# Reshaping a Nanobody Surface for Dynein Light Chain

## The surface being covered

The target is dynein light chain, a small subunit of dynein motor complexes, in the form found across Amniota. The binder covers a surface made of one helical stretch (L29 and E35 to A39), several strands (including H55 to G59 and S63 to T67) and the loop R60 to F62 between them. Much of this surface is greasy, with V57, V58, F62, V81 and F86 exposed to the binder, but strand edges also offer backbone groups for hydrogen bonds.

Target sequence: MGENKAEIKDTDMTDEMQKQAVQCALQALEQHSPECNVAANIKREFDRRYSPTWHCVVGRNFSSCVTHETNHFIFAYLGHVALLLFKSS

The binder is a nanobody, numbered here sequentially along its chain rather than by an antibody scheme.

Starting binder sequence: QVQLQESGGGLVQAGGSLRLSCAASGRTSSLLVRAWFRQTPGKEREFVAAILLRAPGTLYADSVKGRLTISRGNAKNTVSLQMNVLKPDDTAVYYCAANPVYNLFDFAYWGQGTQVTVSS

A model of the two together, with the target as the first chain:
């Protein structure tokens, strides 16, 4: 688990932040939490690491149009899960 | 509890337009996303569009991008789906949905659906 490739489709994050986003998302997906809120876990971790306010959406297949702070946006696939993570005021 | 009610469905000729509306009532302050899904008989519900309520964003399935537009309605707690250049393949029951989490796989609240029929 965790070797499912992250396919980053679009981002303006630094390389380090991209790694953290992928790592955090893969960990959230592996845990199979009873709360079943992968997006909330990722958001909370990014709010903690990089200050509020982050928004995270997970789903199967979608295109997005969001307004975000520069250098604080990523859209990626983790297997069949689409991940949108961005910071906005 | 949240209650959702769709309106605006009906019969339309191919190439025509419809605007669907969805009103939400009840404990709506905890909602983070409103969405539209559609379903034809014998198939699973298909994601169409979503709007984020506490962040600036809209999301679309690739199959409807450019033709269908989700937006907030004029009335409080209302979202709309503007449907343009309709095709027979758009024929379906359209459901609005709402979720207190940003998870598009499984929504907590669903409307009863409104039929959209596009004749050729």
């Amino acid at each position: 688990m965790g070797e499912n490739k992250a396919e980053i489709k679009d981002t303006d994050m630094t390389d380090e932040m991209q790694k953290q986003a992928v790592q955090c998302a893969l960990q959230a997906l592996e845990q199979h939490s009873p709360e079943c809120n992968v997006a909330a876990n990722i958001k909370r971790e990014f709010d903690r690491r990089y200050s509020p306010t982050w928004h995270c959406v997970v789903g199967r297949n979608f295109s997005s149009c969001v307004t975000h702070e520069t250098n604080h946006f990523i859209f990626a696939y983790l297997g069949h899960v689409a991940l949108l993570l961005f910071k906005s005021s | 509890q949240v209650q959702l009610q769709e309106s605006g469905g009906g019969l339309v000729q191919a190439g025509g337009s419809l605007r669907l509306s969805c009103a939400a009532s009840g404990r709506t302050s905890s909602l983070l996303v409103r969405a539209w899904f559609r379903q034809t008989p014998g198939k699973e519900r298909e994601f169409v569009a979503a709007i984020l309520l506490r962040a600036p964003g809209t999301l679309y399935a690739d199959s409807v991008k450019g033709r269908l537009t989700i937006s907030r309605g004029n009335a409080k707690n209302t979202v709309s789906l503007q449907m343009n250049v309709l095709k027979p393949d758009d024929t379906a029951v359209y459901y609005c949905a709402a979720n207190p989490v940003y998870n598009l796989f499984d929504f907590a609240y669903w409307g009863q659906g409104t039929q959209v029929t596009v004749s050729s």

Two regions of the starting binder do most of the touching. In CDR2 and the framework just after it, L52 and A55 reach F86, L59 rests against F62 and S64, and the backbones of P56, T58 and Y60 pair with T67, C65 and S63. In CDR3, Y102, N103, L104 and F105 lie over the strand from C56 to G59.

No binding experiment stands behind what follows: the structures and the effects on binding are all computed by models. Each round changes the current template, and a mutation is carried forward only if the prediction favors it over that template.

## T58Y

If T58Y is introduced into the binder, binding to the target is predicted to improve, and Y58 joins the template. Position 58 is in CDR2, where the backbone of T58 hydrogen-bonds with the backbone of the target's C65. Y58 keeps that bond. No new side-chain contact appears, so the contacts do not explain the gain; they show only that the larger aromatic residue is tolerated without losing the strand pairing.

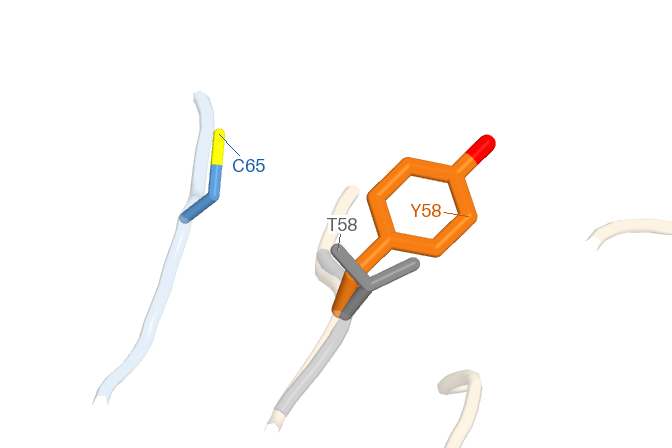
Close-up of T58Y beside target residue C65, with the old side chain in gray, the new one in orange and the target in blue. In every panel, a dashed line is a polar contact in that particular model; the text follows the consensus of the predictions, so the two can differ.

## F105S

If F105S is made, predicted binding to the target is likely to be poorer, so F105 stays. This CDR3 phenylalanine lies against P34, V58, G59, R60 and V81 of the target. S105 gives up all of those contacts for one hydrogen bond to E35. Nearby, L104 loses G59, while the binder's F47 gains F62. A small polar side chain probably cannot replace the nonpolar contact area of an aromatic ring here.

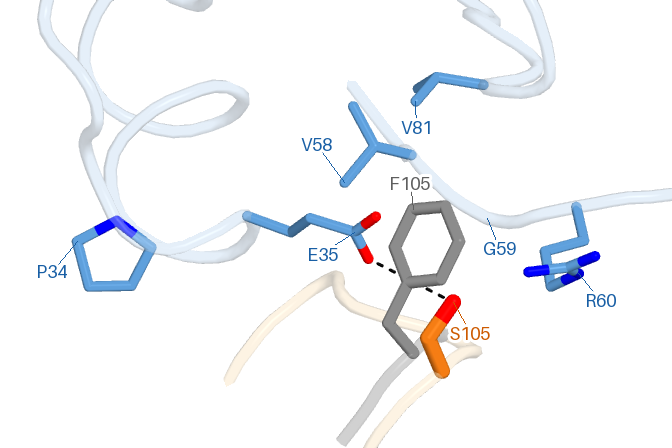
Close-up of F105S with target residues P34, E35, V58, G59, R60 and V81.

## L59W

Once L59W is in the sequence, affinity is predicted to be much lower, and the template keeps leucine. L59, at the end of CDR2, nestles against F62 and S64 of the target. With W59 the model cannot settle on a reliable placement, so no replacement contacts can be read. The bulk of tryptophan may be too much for the space leucine occupies.

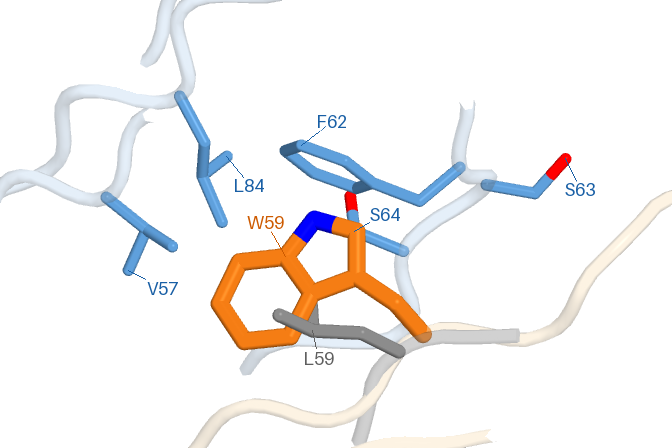
Close-up of L59W, laid onto the earlier design's pose, with target residues V57, F62, S63, S64 and L84.

## L104I

With L104I, the predicted hold of the binder on the target loosens, and L104 is retained. In CDR3, L104 touches V57, V58, G59 and F62, and its backbone bonds with that of V58. I104 keeps the backbone bond and the contacts with G59 and F62 but loses those with V57 and V58. Its neighbors slip too: Y102 leaves C56, and N103 loses both V58 and a hydrogen bond to the backbone of E35. Both side chains are greasy and equal in size, so the difference probably lies in shape.

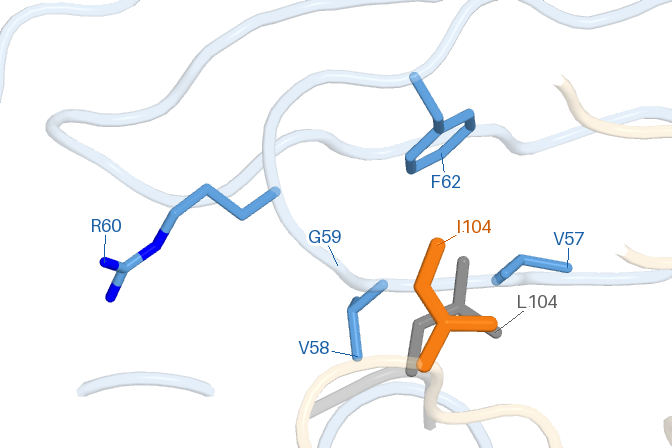
Close-up of L104I with target residues V57, V58, G59, R60 and F62.

## G57F

It seems that the G57F variant is predicted to bind the target far less strongly than the template, so glycine remains. G57 sits in CDR2 close to C65 and V66, with only slight contact. F57 gains a great deal: C65, T67, F73, L84 and F86. Around it, Y58 pairs with the backbone of V66 and L59 reaches C65, while F47 meets F62. Yet A55 loses H55, and P56 loses both its backbone bond and its packing with T67. The likely lesson is that a large side chain here disturbs the neighboring CDR2 contacts, and that new contacts alone do not guarantee a better binder.

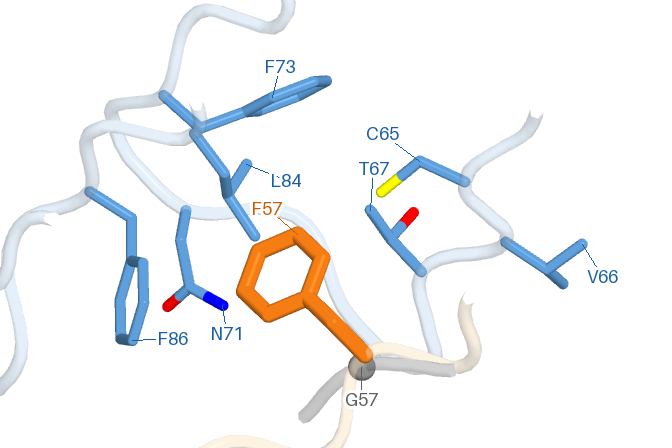
Close-up of G57F, with the old binder laid onto the new pose, and target residues C65, V66, T67, N71, F73, L84 and F86.

## L59F

If L59F is introduced into the binder, binding to the target is predicted to weaken greatly, and L59 stays in the template. The leucine's contacts with F62 and S64 are again the starting point, and again the model gives no dependable pose for the variant. Phenylalanine is smaller than tryptophan but still bulkier than leucine, so limited room remains a plausible reason.

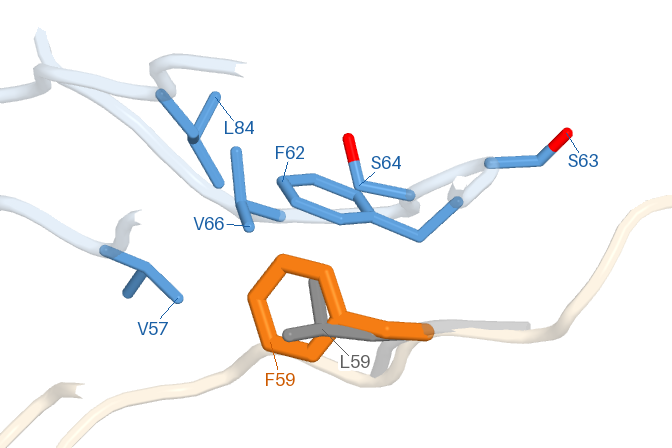
Close-up of L59F with target residues V57, F62, S63, S64, V66 and L84.

## G57N

If G57N is made, predicted binding to the target is likely to be much poorer, and G57 is kept. Asparagine is far smaller than phenylalanine and is polar, but it still puts a side chain where glycine has none beside C65 and V66. The model finds no trustworthy arrangement for N57, so its contacts are unknown. Having any side chain at this position may be the problem.

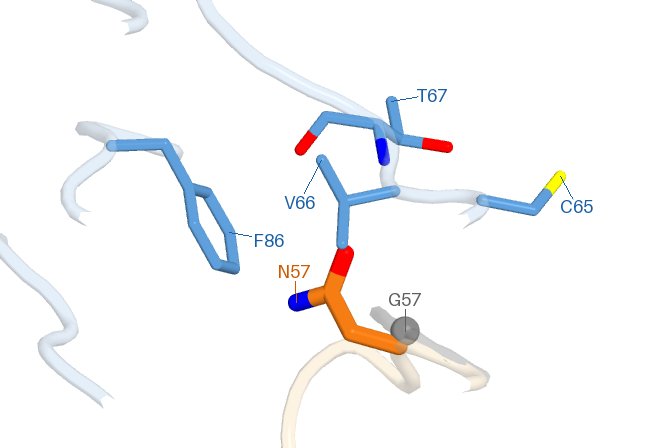
Close-up of G57N, laid onto the earlier design's pose, with target residues C65, V66, T67 and F86.

## Y102Q

Once Y102Q is in the sequence, affinity is predicted to be higher, and Q102 enters the template alongside Y58. In CDR3, Y102 rests against C56 and V57, while its backbone bonds with that of V58. Q102 keeps the V57 contact and the backbone bond, and its side chain exchanges packing on C56 for a hydrogen bond to the C56 backbone. A neutral polar side chain able to hydrogen-bond probably suits this exposed strand backbone.

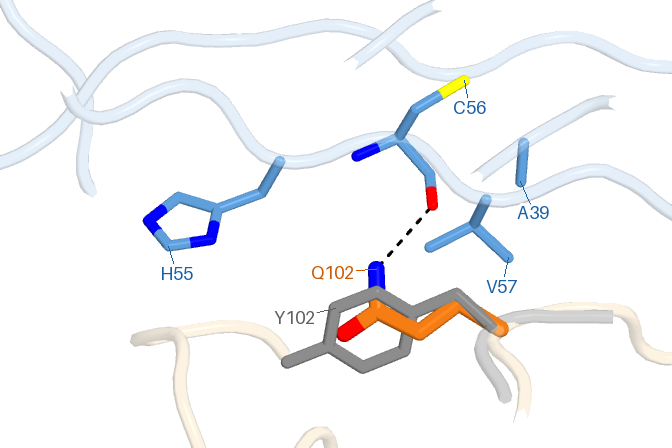
Close-up of Y102Q with target residues A39, H55, C56 and V57.

## Q102E

With Q102E, the predicted hold of the binder on the target loosens, so Q102 stays. The glutamine's side-chain bond to the C56 backbone, its packing on V57 and its backbone bond with V58 all disappear. E102 has only glancing contact with A39, H55, C56, V57 and V58. Glutamate is close to glutamine in size but normally carries a negative charge, which is probably costly to bring against this largely nonpolar patch.

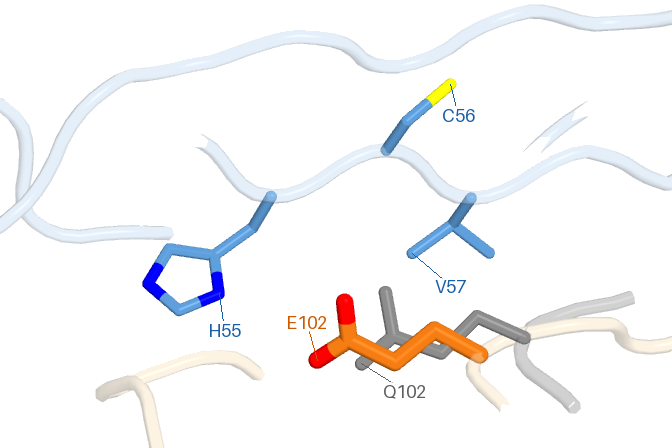
Close-up of Q102E with target residues H55, C56 and V57.

## N103W

It seems that the N103W variant is predicted to bind the target more strongly than the template, and W103 is carried forward. N103, also in CDR3, makes only light contact with E35, C36 and V58. W103 lies firmly against all three and adds V38, linking the target's helix to its neighboring strand. The large aromatic surface likely makes better use of the nonpolar area offered by C36, V38 and V58.

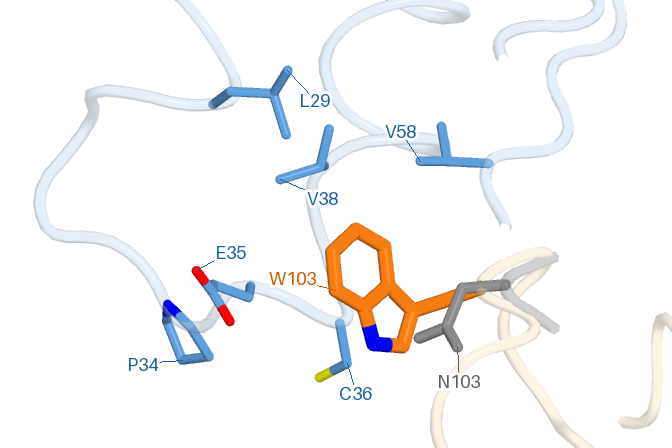
Close-up of N103W with target residues L29, P34, E35, C36, V38 and V58.

## F105Y

If F105Y is introduced into the binder, binding to the target is predicted to weaken, and F105 remains. The phenylalanine touches V58, G59, R60 and V81. Y105 keeps the first three and gains a side-chain hydrogen bond to the G59 backbone, but it loses V81, and A55 in CDR2 loses F86. The added hydroxyl makes the ring more polar, and its new bond apparently does not repay the lost nonpolar contact.

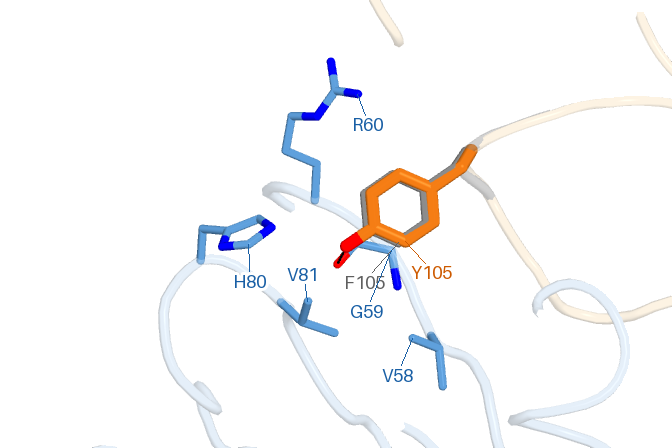
Close-up of F105Y with target residues V58, G59, R60, H80 and V81.

## L59F on the updated template

If L59F is made, now with Y58, Q102 and W103 present, predicted binding to the target is likely to be much poorer, and leucine stays. L59 still sits against F62 and S64, and F59 still has no pose the model can trust. The CDR3 changes do not make phenylalanine acceptable, which fits a limit on size within CDR2 itself.

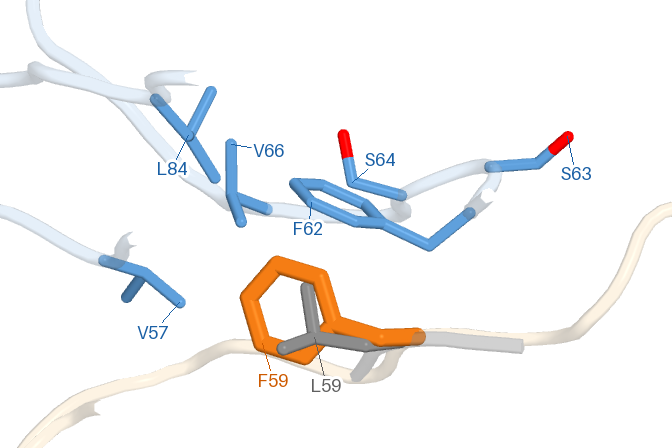
Close-up of L59F on the updated template with target residues V57, F62, S63, S64, V66 and L84.

## G57R

Once G57R is in the sequence, affinity is predicted to be much lower, and G57 is retained. Arginine is long and positively charged, in contrast to glycine's light contact with C65 and V66. The model cannot place R57 reliably, so no specific clash or lost bond can be named. As with phenylalanine and asparagine, the shared feature is a side chain where glycine has none.

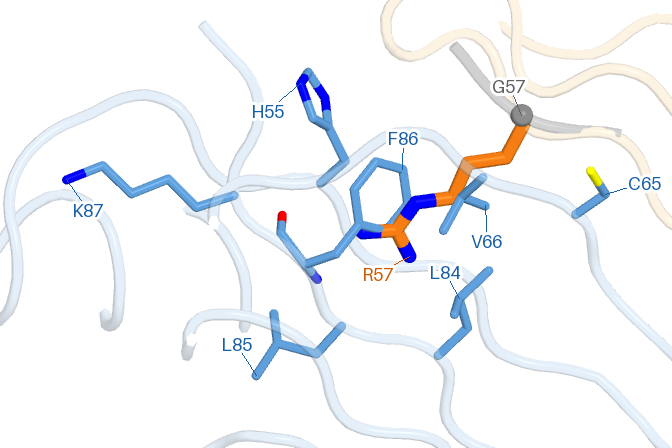
Close-up of G57R, laid onto the earlier design's pose, with target residues H55, C65, V66, L84, L85, F86 and K87.

## L104I on the updated template

With L104I, the predicted hold of the binder on the target loosens, so L104 stays. In this template L104 touches V57, G59 and F62 and keeps its backbone bond with V58. I104 preserves everything except the V57 contact. Here the neighbors keep their contacts, so the lost touch on V57 is the clearest visible difference, again consistent with leucine's shape fitting better.

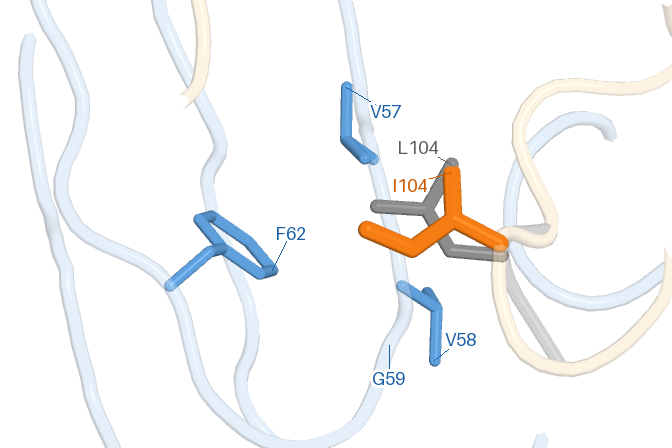
Close-up of L104I on the updated template with target residues V57, V58, G59 and F62.

## W103Y

It seems that the W103Y variant is predicted to bind the target about as strongly as the template; with no gain, W103 is kept. Y103 still lies against E35, C36 and V58 and gives up only V38. Both residues are large and aromatic, which may be what this position chiefly needs.

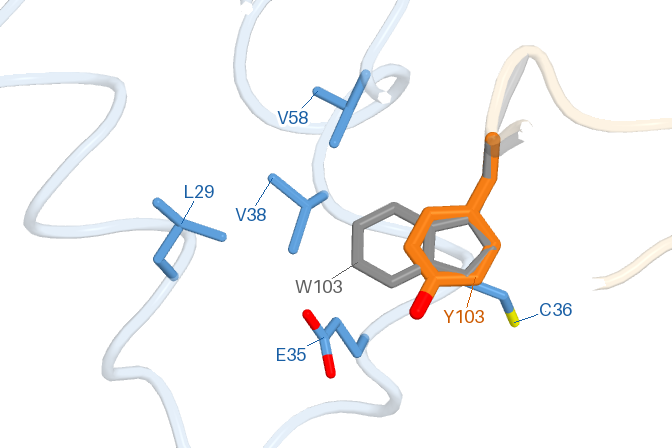
Close-up of W103Y with target residues L29, E35, C36, V38 and V58.

## V101D

If V101D is introduced into the binder, binding to the target is predicted to weaken greatly, and V101 stays. This CDR3 valine has only slight contact with C36 and N37. D101 packs against N37, and L104 gains V58, but W103 loses E35 and C36. Aspartate swaps a nonpolar side chain for a charged one, which probably suits the surroundings of W103 poorly.

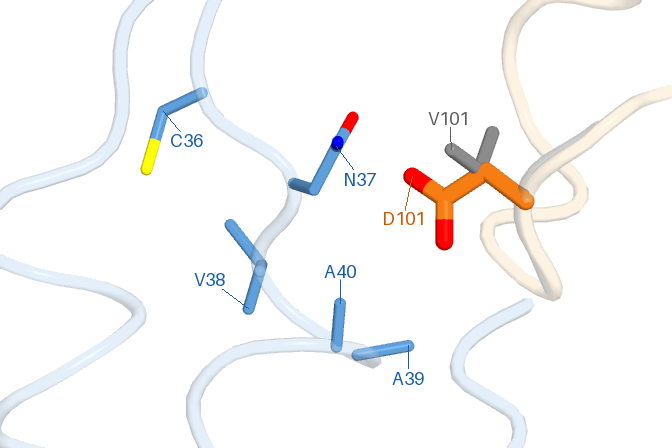
Close-up of V101D with target residues C36, N37, V38, A39 and A40.

## The resulting design

The best design carries T58Y+Y102Q+N103W and is predicted to bind far better than the starting binder.

Final binder sequence: QVQLQESGGGLVQAGGSLRLSCAASGRTSSLLVRAWFRQTPGKEREFVAAILLRAPGYLYADSVKGRLTISRGNAKNTVSLQMNVLKPDDTAVYYCAANPVQWLFDFAYWGQGTQVTVSS

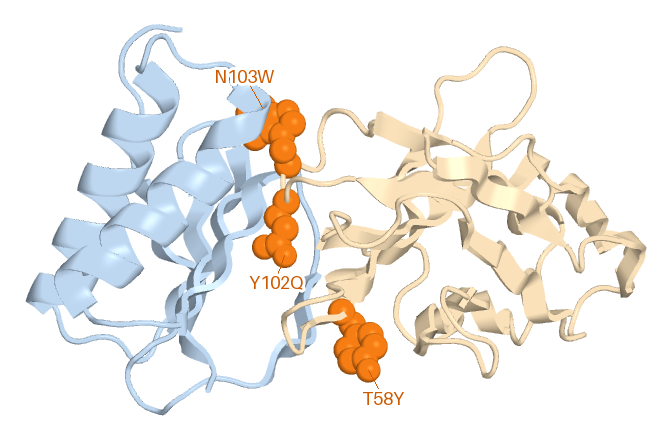
The whole final complex, with the target in pale blue, the binder in pale orange and the side chains that differ from the start as orange spheres.

## What this target wants from a binder

The predictions favor a binder that meets the target's strands with a compact CDR2 and a largely nonpolar CDR3. In CDR2, position 57 should stay glycine, since phenylalanine, asparagine and arginine all fare far worse. Position 59 wants leucine against F62 and S64; phenylalanine and tryptophan appear too bulky. Position 58 favors tyrosine over threonine, though the contacts do not say why.

In CDR3, position 102 favors a neutral side chain that can hydrogen-bond to the C56 backbone while resting on V57: glutamine is preferred to both tyrosine and glutamate. Position 103 wants a large aromatic residue over C36 and V58, with tryptophan and tyrosine nearly interchangeable. Position 104 favors leucine over the equally greasy isoleucine, and position 105 favors phenylalanine, whose contact with V81 is lost in both the serine and tyrosine variants. Position 101 should avoid aspartate.

The things to avoid, then, are side chains at 57, extra bulk at 59, and acidic residues at 101 and 102. A new hydrogen bond is no sure compensation for lost nonpolar contact, as position 105 shows twice. L52, A55, P56, Y60, D62 and K65 also touch the target in the final model, but none was varied, so their preferences remain open.